Designing a minibinder against phage baseplate assembly protein V

The binder covers a surface of phage baseplate assembly protein V, from the Terrabacteria group, where strands and their neighbouring loops mix small polar residues with hydrophobic and charged ones. Both the structures and the effects on binding described here are computer predictions, not measurements.

The target, possibly one domain of the full protein: MRDAIRIGIVSSVDYTNGTVQVLFGDRDNSVSKDLYVLSFEYDMPSAGDYVLCAFLPHGGGEGFCLGKYFNNENKPIETGNIFRKDIMDEAYVKYEKSTKTLIISADNIRLDGNIDINGDLVVSGNINALGSVTASNIP

The starting binder, 92 residues long: GDYRERIEELKREFLEEAKGEEDHQRILRKMAKFFGEIHKVFDEIDDPEELEALMPEVMKFPGEFPEEYREIAEEQLPNIFRRVLRRLRERQ

The predicted pose of the binder on its target:
């Protein structure tokens, strides 16, 4: 019986084509063909990541990398009653249910377009507006 | 920079870590990370002739690996090299 689902370790990444090669250590220490990563977003795994793979039934080694999964070598960065998406080591989006707070964290955040804020804005640093600033009460 | 020295250091670090490890899957993961680090060094090289000059030395590395992992290294190191070189030449 041919395994349709396998887990392995990413050994090389083709960032241009969106593929990875995966090491399987279960029997013969084999290396996969190029496997396309699922394209929900561009978020390639790294060398050394454990990944889940799915293979086509024809036995030619054709298949896809479904992505990383939690395990002893890849534990959640943060747990609890939260939603958290890590983008890169330093950037993430998180919702904490206990404080009902959405957090967007990165060194730089760029918003292109009109912004409508229905609430207060607190800025710990400077505001540099190239256009006009109008408010009913400016000190 | 001194890419040859960096690549040798990465090899020594992997072989030392593998020697102290008994778990097959942990060795494979360390080896995969080694391939990733080699890839990063190759990506820093802007001159295709400089990259090509490293290949003979890098291709000697599998001979120093434990027997059961040697074939993986013999396949993966040329694959990484070819991908980086192709991409670099397409920029030229």

At the outset, the binder's second helix, carrying positions 24 to 39, lies against target Ile9, Ser11, Gly25 and Gly48. Its fourth helix, carrying positions 68 to 87, meets target Ser12, Gln21, Asn29 and Val31. Each step alters the current lead, the best design so far, and is compared with it.

Q: How does isoleucine in place of binder Arg87 affect recognition of the target?

A: Predicted recognition suffers. Arg87 only grazes target Thr16, and isoleucine finds no lasting partner. Binder Ile72 and Asn79 gain packing elsewhere, so the contacts do not explain the decline. The starting design remains the lead.

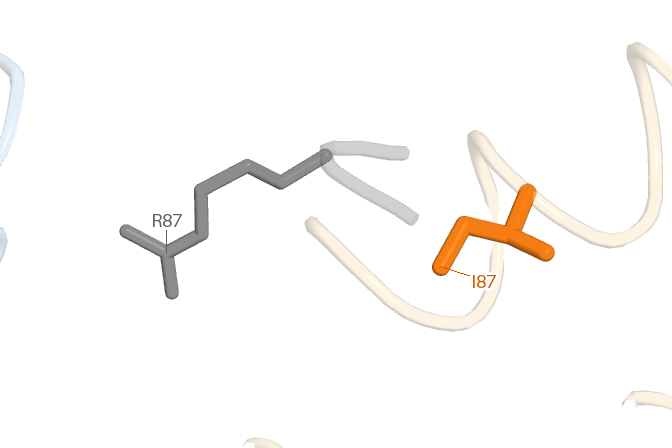
Isoleucine in place of Arg87, with the old binder laid onto the new pose and no target residue near enough to draw; close-ups show old side chains gray, new ones orange and target residues blue. Here and below, any dashes link polar atoms that lie close in one sampled model; only those that persist from model to model count as bonds in the text.

Q: Is binding worse or better with methionine in place of binder Arg83?

A: Better, as predicted. Arginine hydrogen-bonds to target Ser12 and Gln21 and forms a salt bridge with Asp34. Methionine trades these for packing against Asp14, while binder Leu28 and Ala32 gain contact with target Ile9. A flexible, uncharged chain may fit here without the cost of stripping water from a charge. Met83 is carried forward.

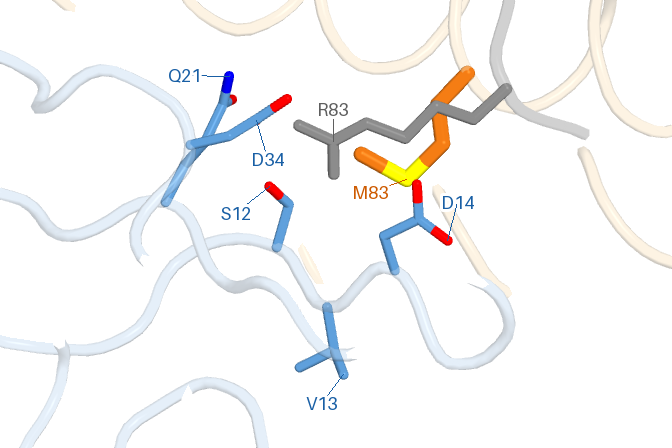
Methionine in place of Arg83, with target Ser12, Val13, Asp14, Gln21 and Asp34.

Q: Does the binder fare worse than the current lead with asparagine in place of Arg29 and lysine in place of Ala32?

A: Yes, predicted binding is far worse, and no reliable pose emerges. In the lead, Arg29 lies against target Ile9 and Tyr50, hydrogen-bonds to the Gly48 backbone and pairs with Glu73, while Ala32 sits against Ile9 and Ser11. Asparagine lacks arginine's reach and charge, and lysine may crowd alanine's space. Either could be responsible.

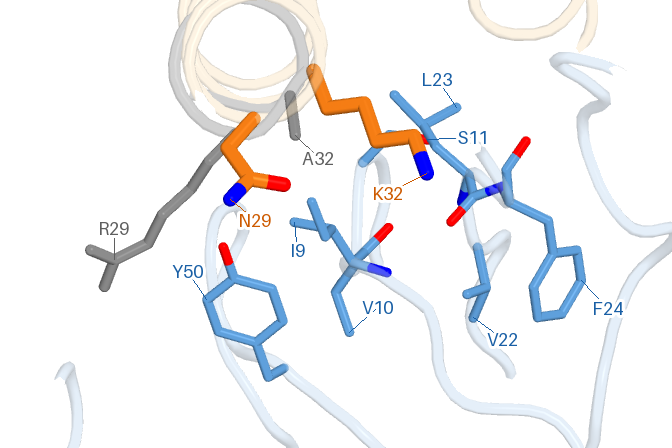
Asparagine in place of Arg29 and lysine in place of Ala32, laid onto the earlier design's pose, with target residues including Ile9, Ser11, Leu23 and Tyr50.

Q: Is there any penalty for isoleucine in place of binder Leu28 together with tyrosine in place of Phe35?

A: Yes, a large predicted one, with the binder's placement left uncertain. Leu28 rests on target Ile9 and Leu23, and Phe35 on Ser11 and Leu23. Shifted branching or an added hydroxyl might disturb this hydrophobic fit, but the step cannot separate them.

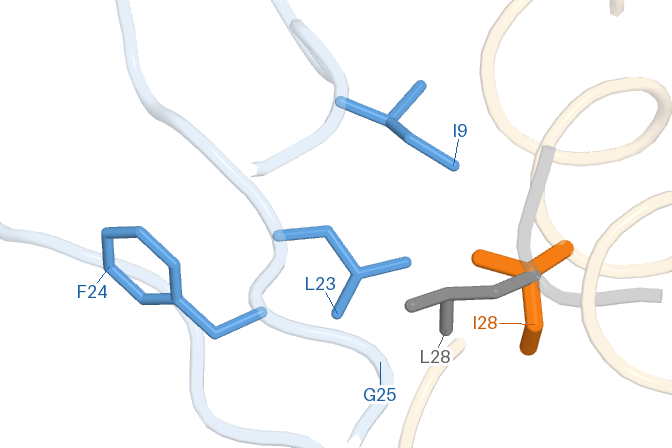
Isoleucine in place of Leu28, with target Ile9, Leu23, Phe24 and Gly25.

Q: How do valine in place of binder Phe35 and asparagine in place of Tyr69 alter the interaction?

A: The modelled interaction is greatly diminished, with no dependable pose. Valine is probably too short to cover target Ser11 and Leu23 as the ring does. Tyr69 has no persistent target contact, though replacing it could affect the binder's own fold.

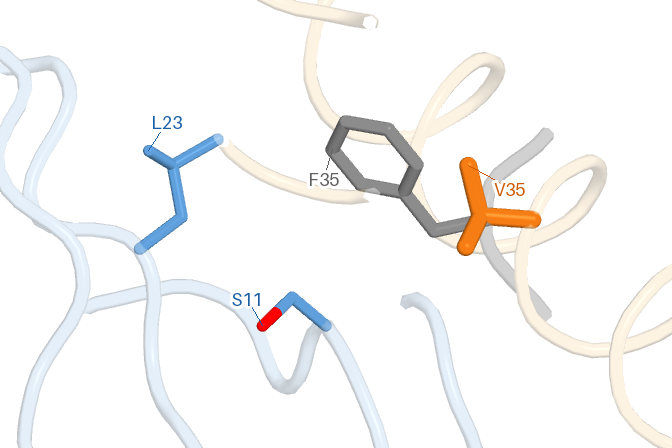
Valine in place of Phe35, with target Ser11 and Leu23.

Q: What happens to recognition with tryptophan in place of binder Tyr69 and tyrosine in place of Gln76?

A: Predicted recognition suffers badly, and the binder cannot be placed with confidence. Gln76 hydrogen-bonds to target Ser11, Ser12 and Gln21 and touches Val31. A rigid aromatic ring is unlikely to reproduce that network, although the tryptophan may also contribute.

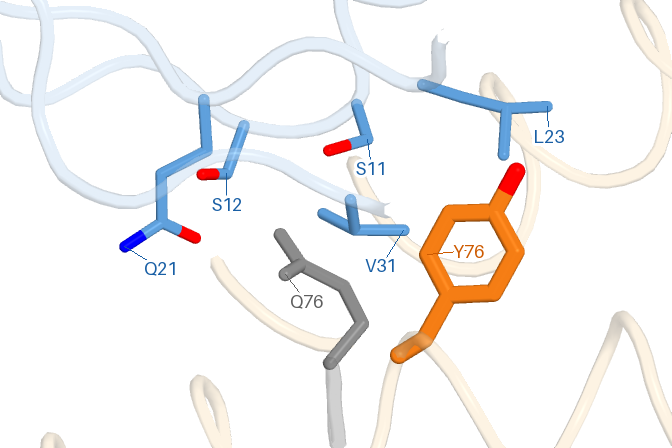
Tyrosine in place of Gln76, with target Ser11, Ser12, Gln21, Leu23 and Val31.

Q: Is binding worse or better with threonine in place of binder Phe35?

A: Far worse, in the prediction. Threonine only brushes target Ser11 and loses Leu23, and binder Gln76 gives up its hydrogen bonds to Ser12 and Gln21. This single substitution suggests that the phenyl ring both covers the surface and steadies the nearby polar network.

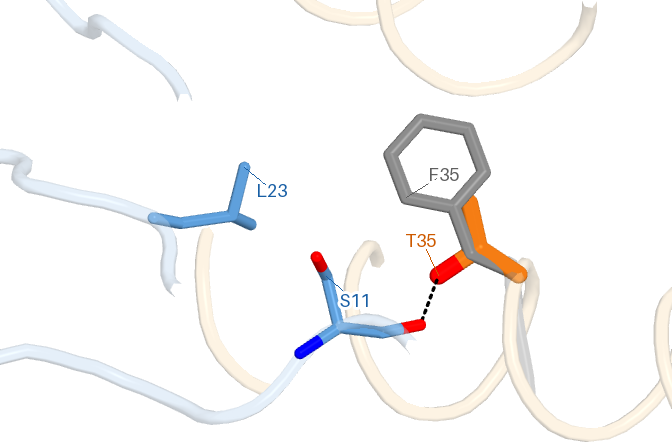
Threonine in place of Phe35, with target Ser11 and Leu23.

Q: Does alanine in place of binder Leu28 fall short of the current lead?

A: Yes, it is predicted to bind worse. Alanine scarcely reaches target Ile9 and Leu23, where leucine packs. Binder Ala32, Phe35 and Glu75 also lose their respective contacts with Ile9, Leu23 and Val31. A methyl group seems too small for this hydrophobic patch.

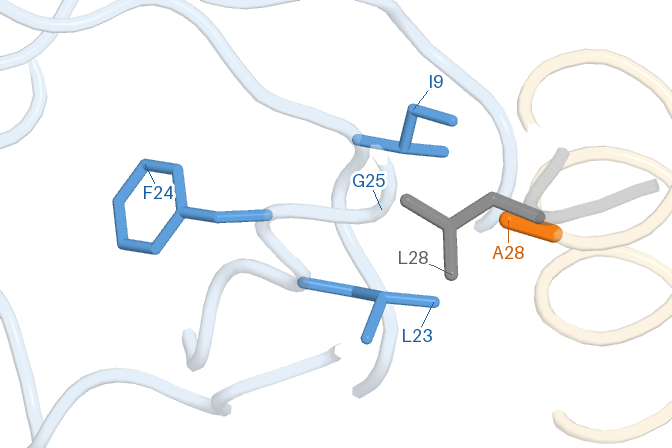
Alanine in place of Leu28, with target Ile9, Leu23, Phe24 and Gly25.

Q: Does glutamate in place of binder Gly36 carry a penalty?

A: Yes, a predicted penalty. Glycine only skims target Ser11 and Ala47. Glutamate presses against Ala47, but binder Leu28 loses Ile9 and Leu23, and Ala32 loses Ile9. The added side chain may nudge the helix away, and its charge finds no partner.

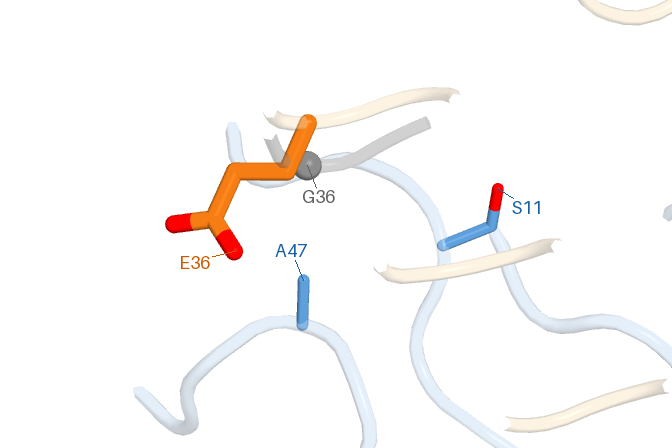
Glutamate in place of Gly36, with target Ser11 and Ala47.

Q: How does leucine in place of binder Ala32 change the interaction?

A: The computed interaction is much diminished. Leucine still touches target Ile9 and Ser11, and binder His39 now reaches Tyr15. However, binder His24 loses its bond to the Gly25 backbone, Leu28 loses Ile9 and Phe35 loses Ser11. The extra bulk probably props the helix off the surface.

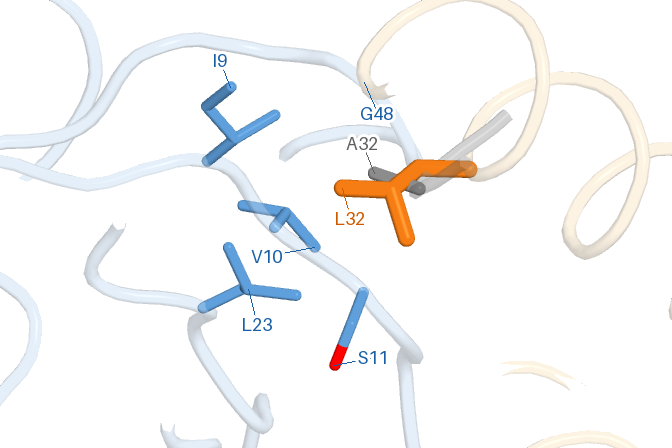
Leucine in place of Ala32, with target Ile9, Val10, Ser11, Leu23 and Gly48.

Q: What does glutamine in place of binder Ala32 do to recognition?

A: Predicted recognition drops sharply, leaving no trustworthy pose. With polar and hydrophobic replacements both faring poorly, size is the likely problem: the space against target Ile9 and Ser11 appears to hold little more than alanine.

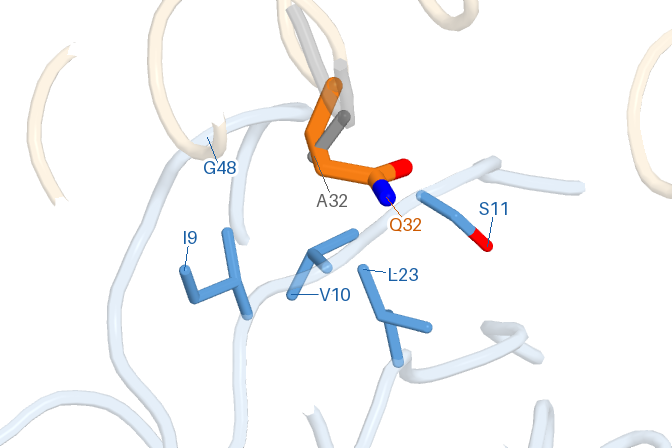
Glutamine in place of Ala32, with target Ile9, Val10, Ser11, Leu23 and Gly48.

Q: Is binding worse or better with leucine in place of binder Gln25 and tyrosine in place of Gly36?

A: It is expected to be far worse. Both glutamine and leucine merely graze target Ile9 and Tyr50. Tyr36 meets Ala47, and binder Leu28 and Ala32 lose the same contacts as with glutamate. That fits crowding at position 36, though Leu25 cannot be ruled out.

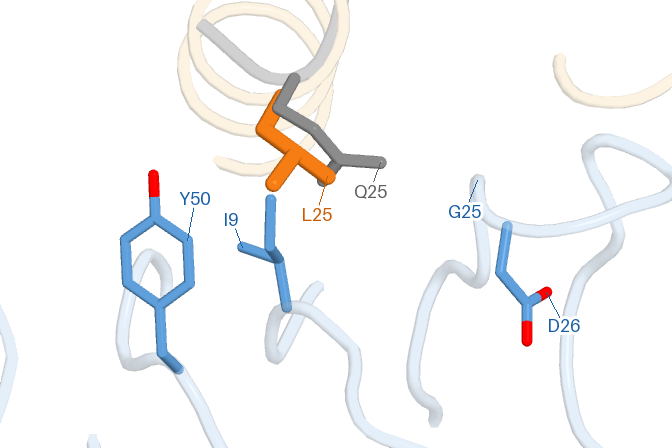
Leucine in place of Gln25, with target Ile9, Gly25, Asp26 and Tyr50.

Q: Is the binder worse than the current lead with lysine in place of Glu68 and asparagine in place of Arg87?

A: No, it is predicted to bind better. Position 68 keeps its backbone hydrogen bond to target Asn29 despite the reversed charge. Arg87 has no stable partner, whereas asparagine's short amide hydrogen-bonds to Asp14. Binder His39, Ile80 and Met83 gain packing on Tyr15, Ser12 and Val13 respectively, while Leu28 and Ala32 lose some. Neither substitution can be credited alone, and both are kept.

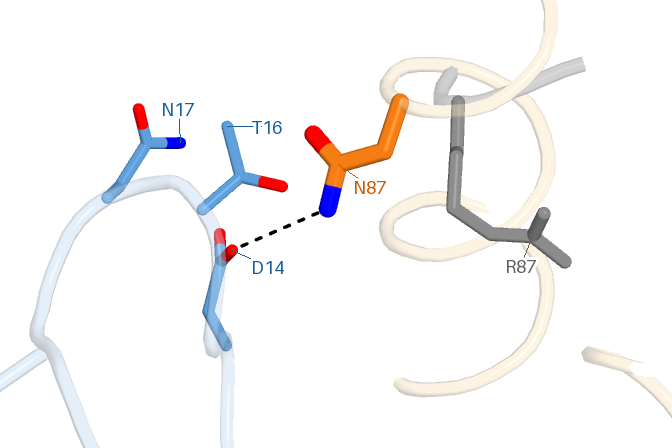
Asparagine in place of Arg87, with target Asp14, Thr16 and Asn17.

Q: Is there a cost to tyrosine in place of binder His24?

A: Yes, predicted binding weakens. Tyrosine still lies against target Gly25 and hydrogen-bonds to Asn29, but lacks histidine's bond to the Gly25 backbone. Binder Asn79 also loses its bond to Gln21, although Leu28 and Ala32 regain packing. Histidine's compact ring probably suits this loop better.

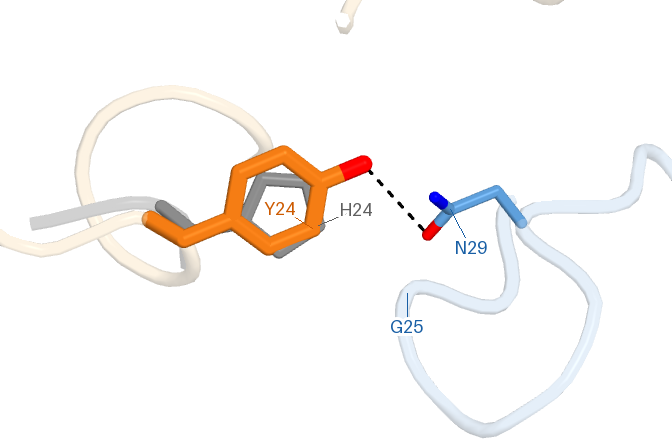
Tyrosine in place of His24, with target Gly25 and Asn29.

Q: How does lysine in place of binder Met83 alter the interaction?

A: The predicted interaction is diminished. Lysine restores a salt bridge with target Asp34 but surrenders methionine's packing on Val13 and Asp14, and nearby binder Asn79 and Ile80 lose contacts. As with arginine, the charge pair seems worth less than the packing.

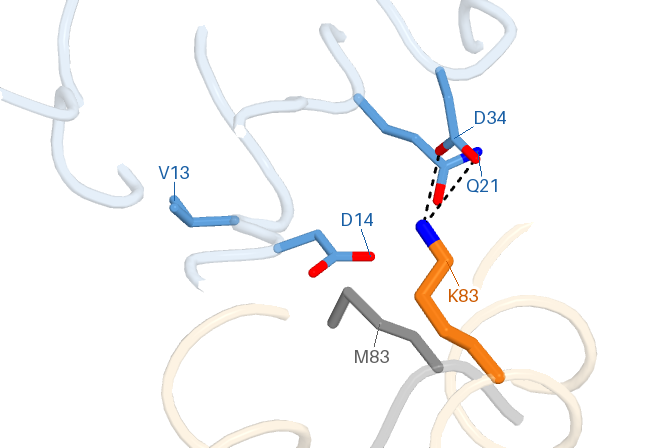
Lysine in place of Met83, with target Val13, Asp14, Gln21 and Asp34.

Q: How is recognition affected by lysine in place of binder Glu75 and histidine in place of Met83?

A: Modelled recognition suffers greatly. Glu75 rests on target Val31, whereas lysine makes no lasting contact. Histidine only brushes Asp14 and its surroundings, perhaps being too rigid to settle as methionine does. Both positions lose packing, so the blame cannot be divided.

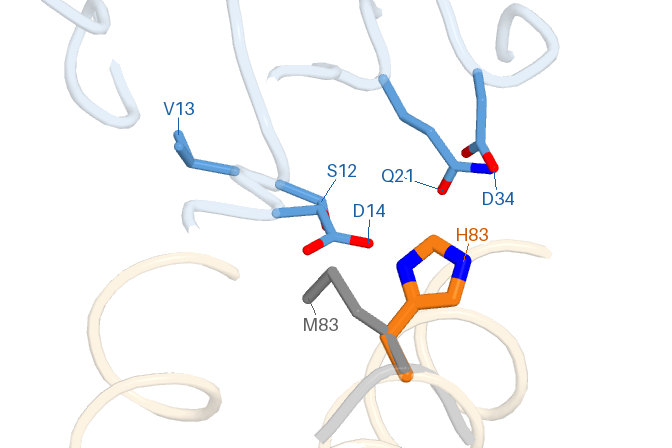
Histidine in place of Met83, with target Ser12, Val13, Asp14, Gln21 and Asp34.

Q: Is binding worse or better with glutamine in place of binder His39?

A: Better, by prediction. Histidine leans on target Tyr15, while glutamine hydrogen-bonds to the Val13 backbone, which its flexible amide may reach more easily. Binder His24 loses packing on Gly25, but Ala32 regains Ile9, Phe35 regains Leu23 and Gln76 bonds to Gln21 again. Gln39 is retained.

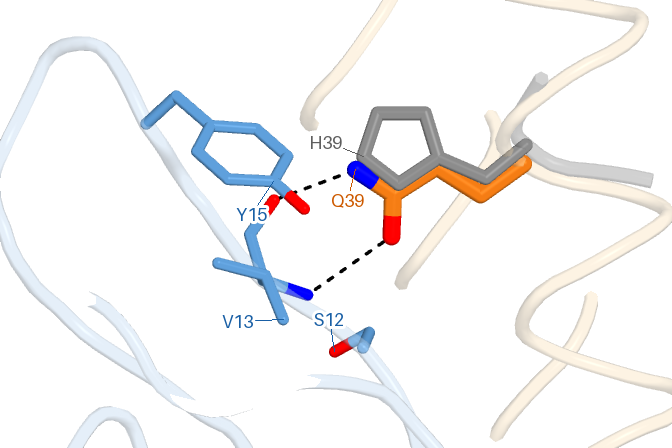
Glutamine in place of His39, with target Ser12, Val13 and Tyr15.

The best design overall carries Gln39, Lys68, Met83 and Asn87. It is predicted to bind far better than the starting design, with a confidently modelled interface.

Its sequence: GDYRERIEELKREFLEEAKGEEDHQRILRKMAKFFGEIQKVFDEIDDPEELEALMPEVMKFPGEFPEKYREIAEEQLPNIFRMVLRNLRERQ

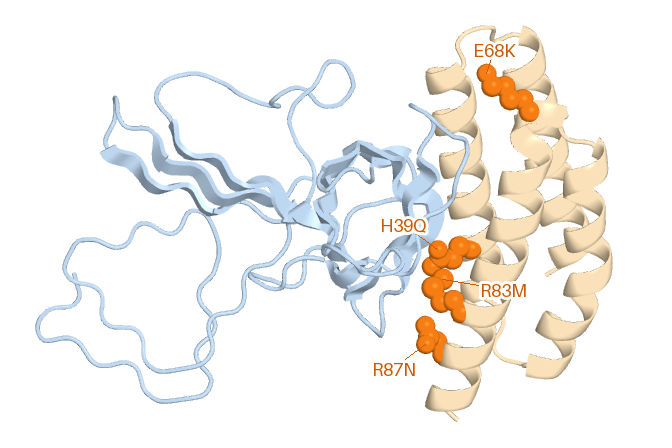
The final complex, with the target pale blue, the binder pale orange and side chains that differ from the start as orange spheres.

For this target, the predictions favor close hydrophobic packing bordered by hydrogen bonds. Binder Leu28 and Phe35 supply the bulk over target Ile9, Ser11 and Leu23, while small Ala32 and Gly36 appear to let the helix lie close. Binder Arg29 reaches target Gly48 and Glu73, and Gln76 links Ser11, Ser12 and Gln21. Both look important, though neither is tested alone.

Around that centre, the predictions favor histidine at binder position 24 and glutamine at 39, each bonding to target backbone, and flexible, uncharged methionine at 83 against Val13 and Asp14. Asn87 also bonds to Asp14, but its predicted benefit is seen only alongside Lys68. The changes to avoid are shrinking positions 28 or 35, enlarging 24, 32 or 36, putting isoleucine at 87, and trading the packing at 83 for a salt bridge.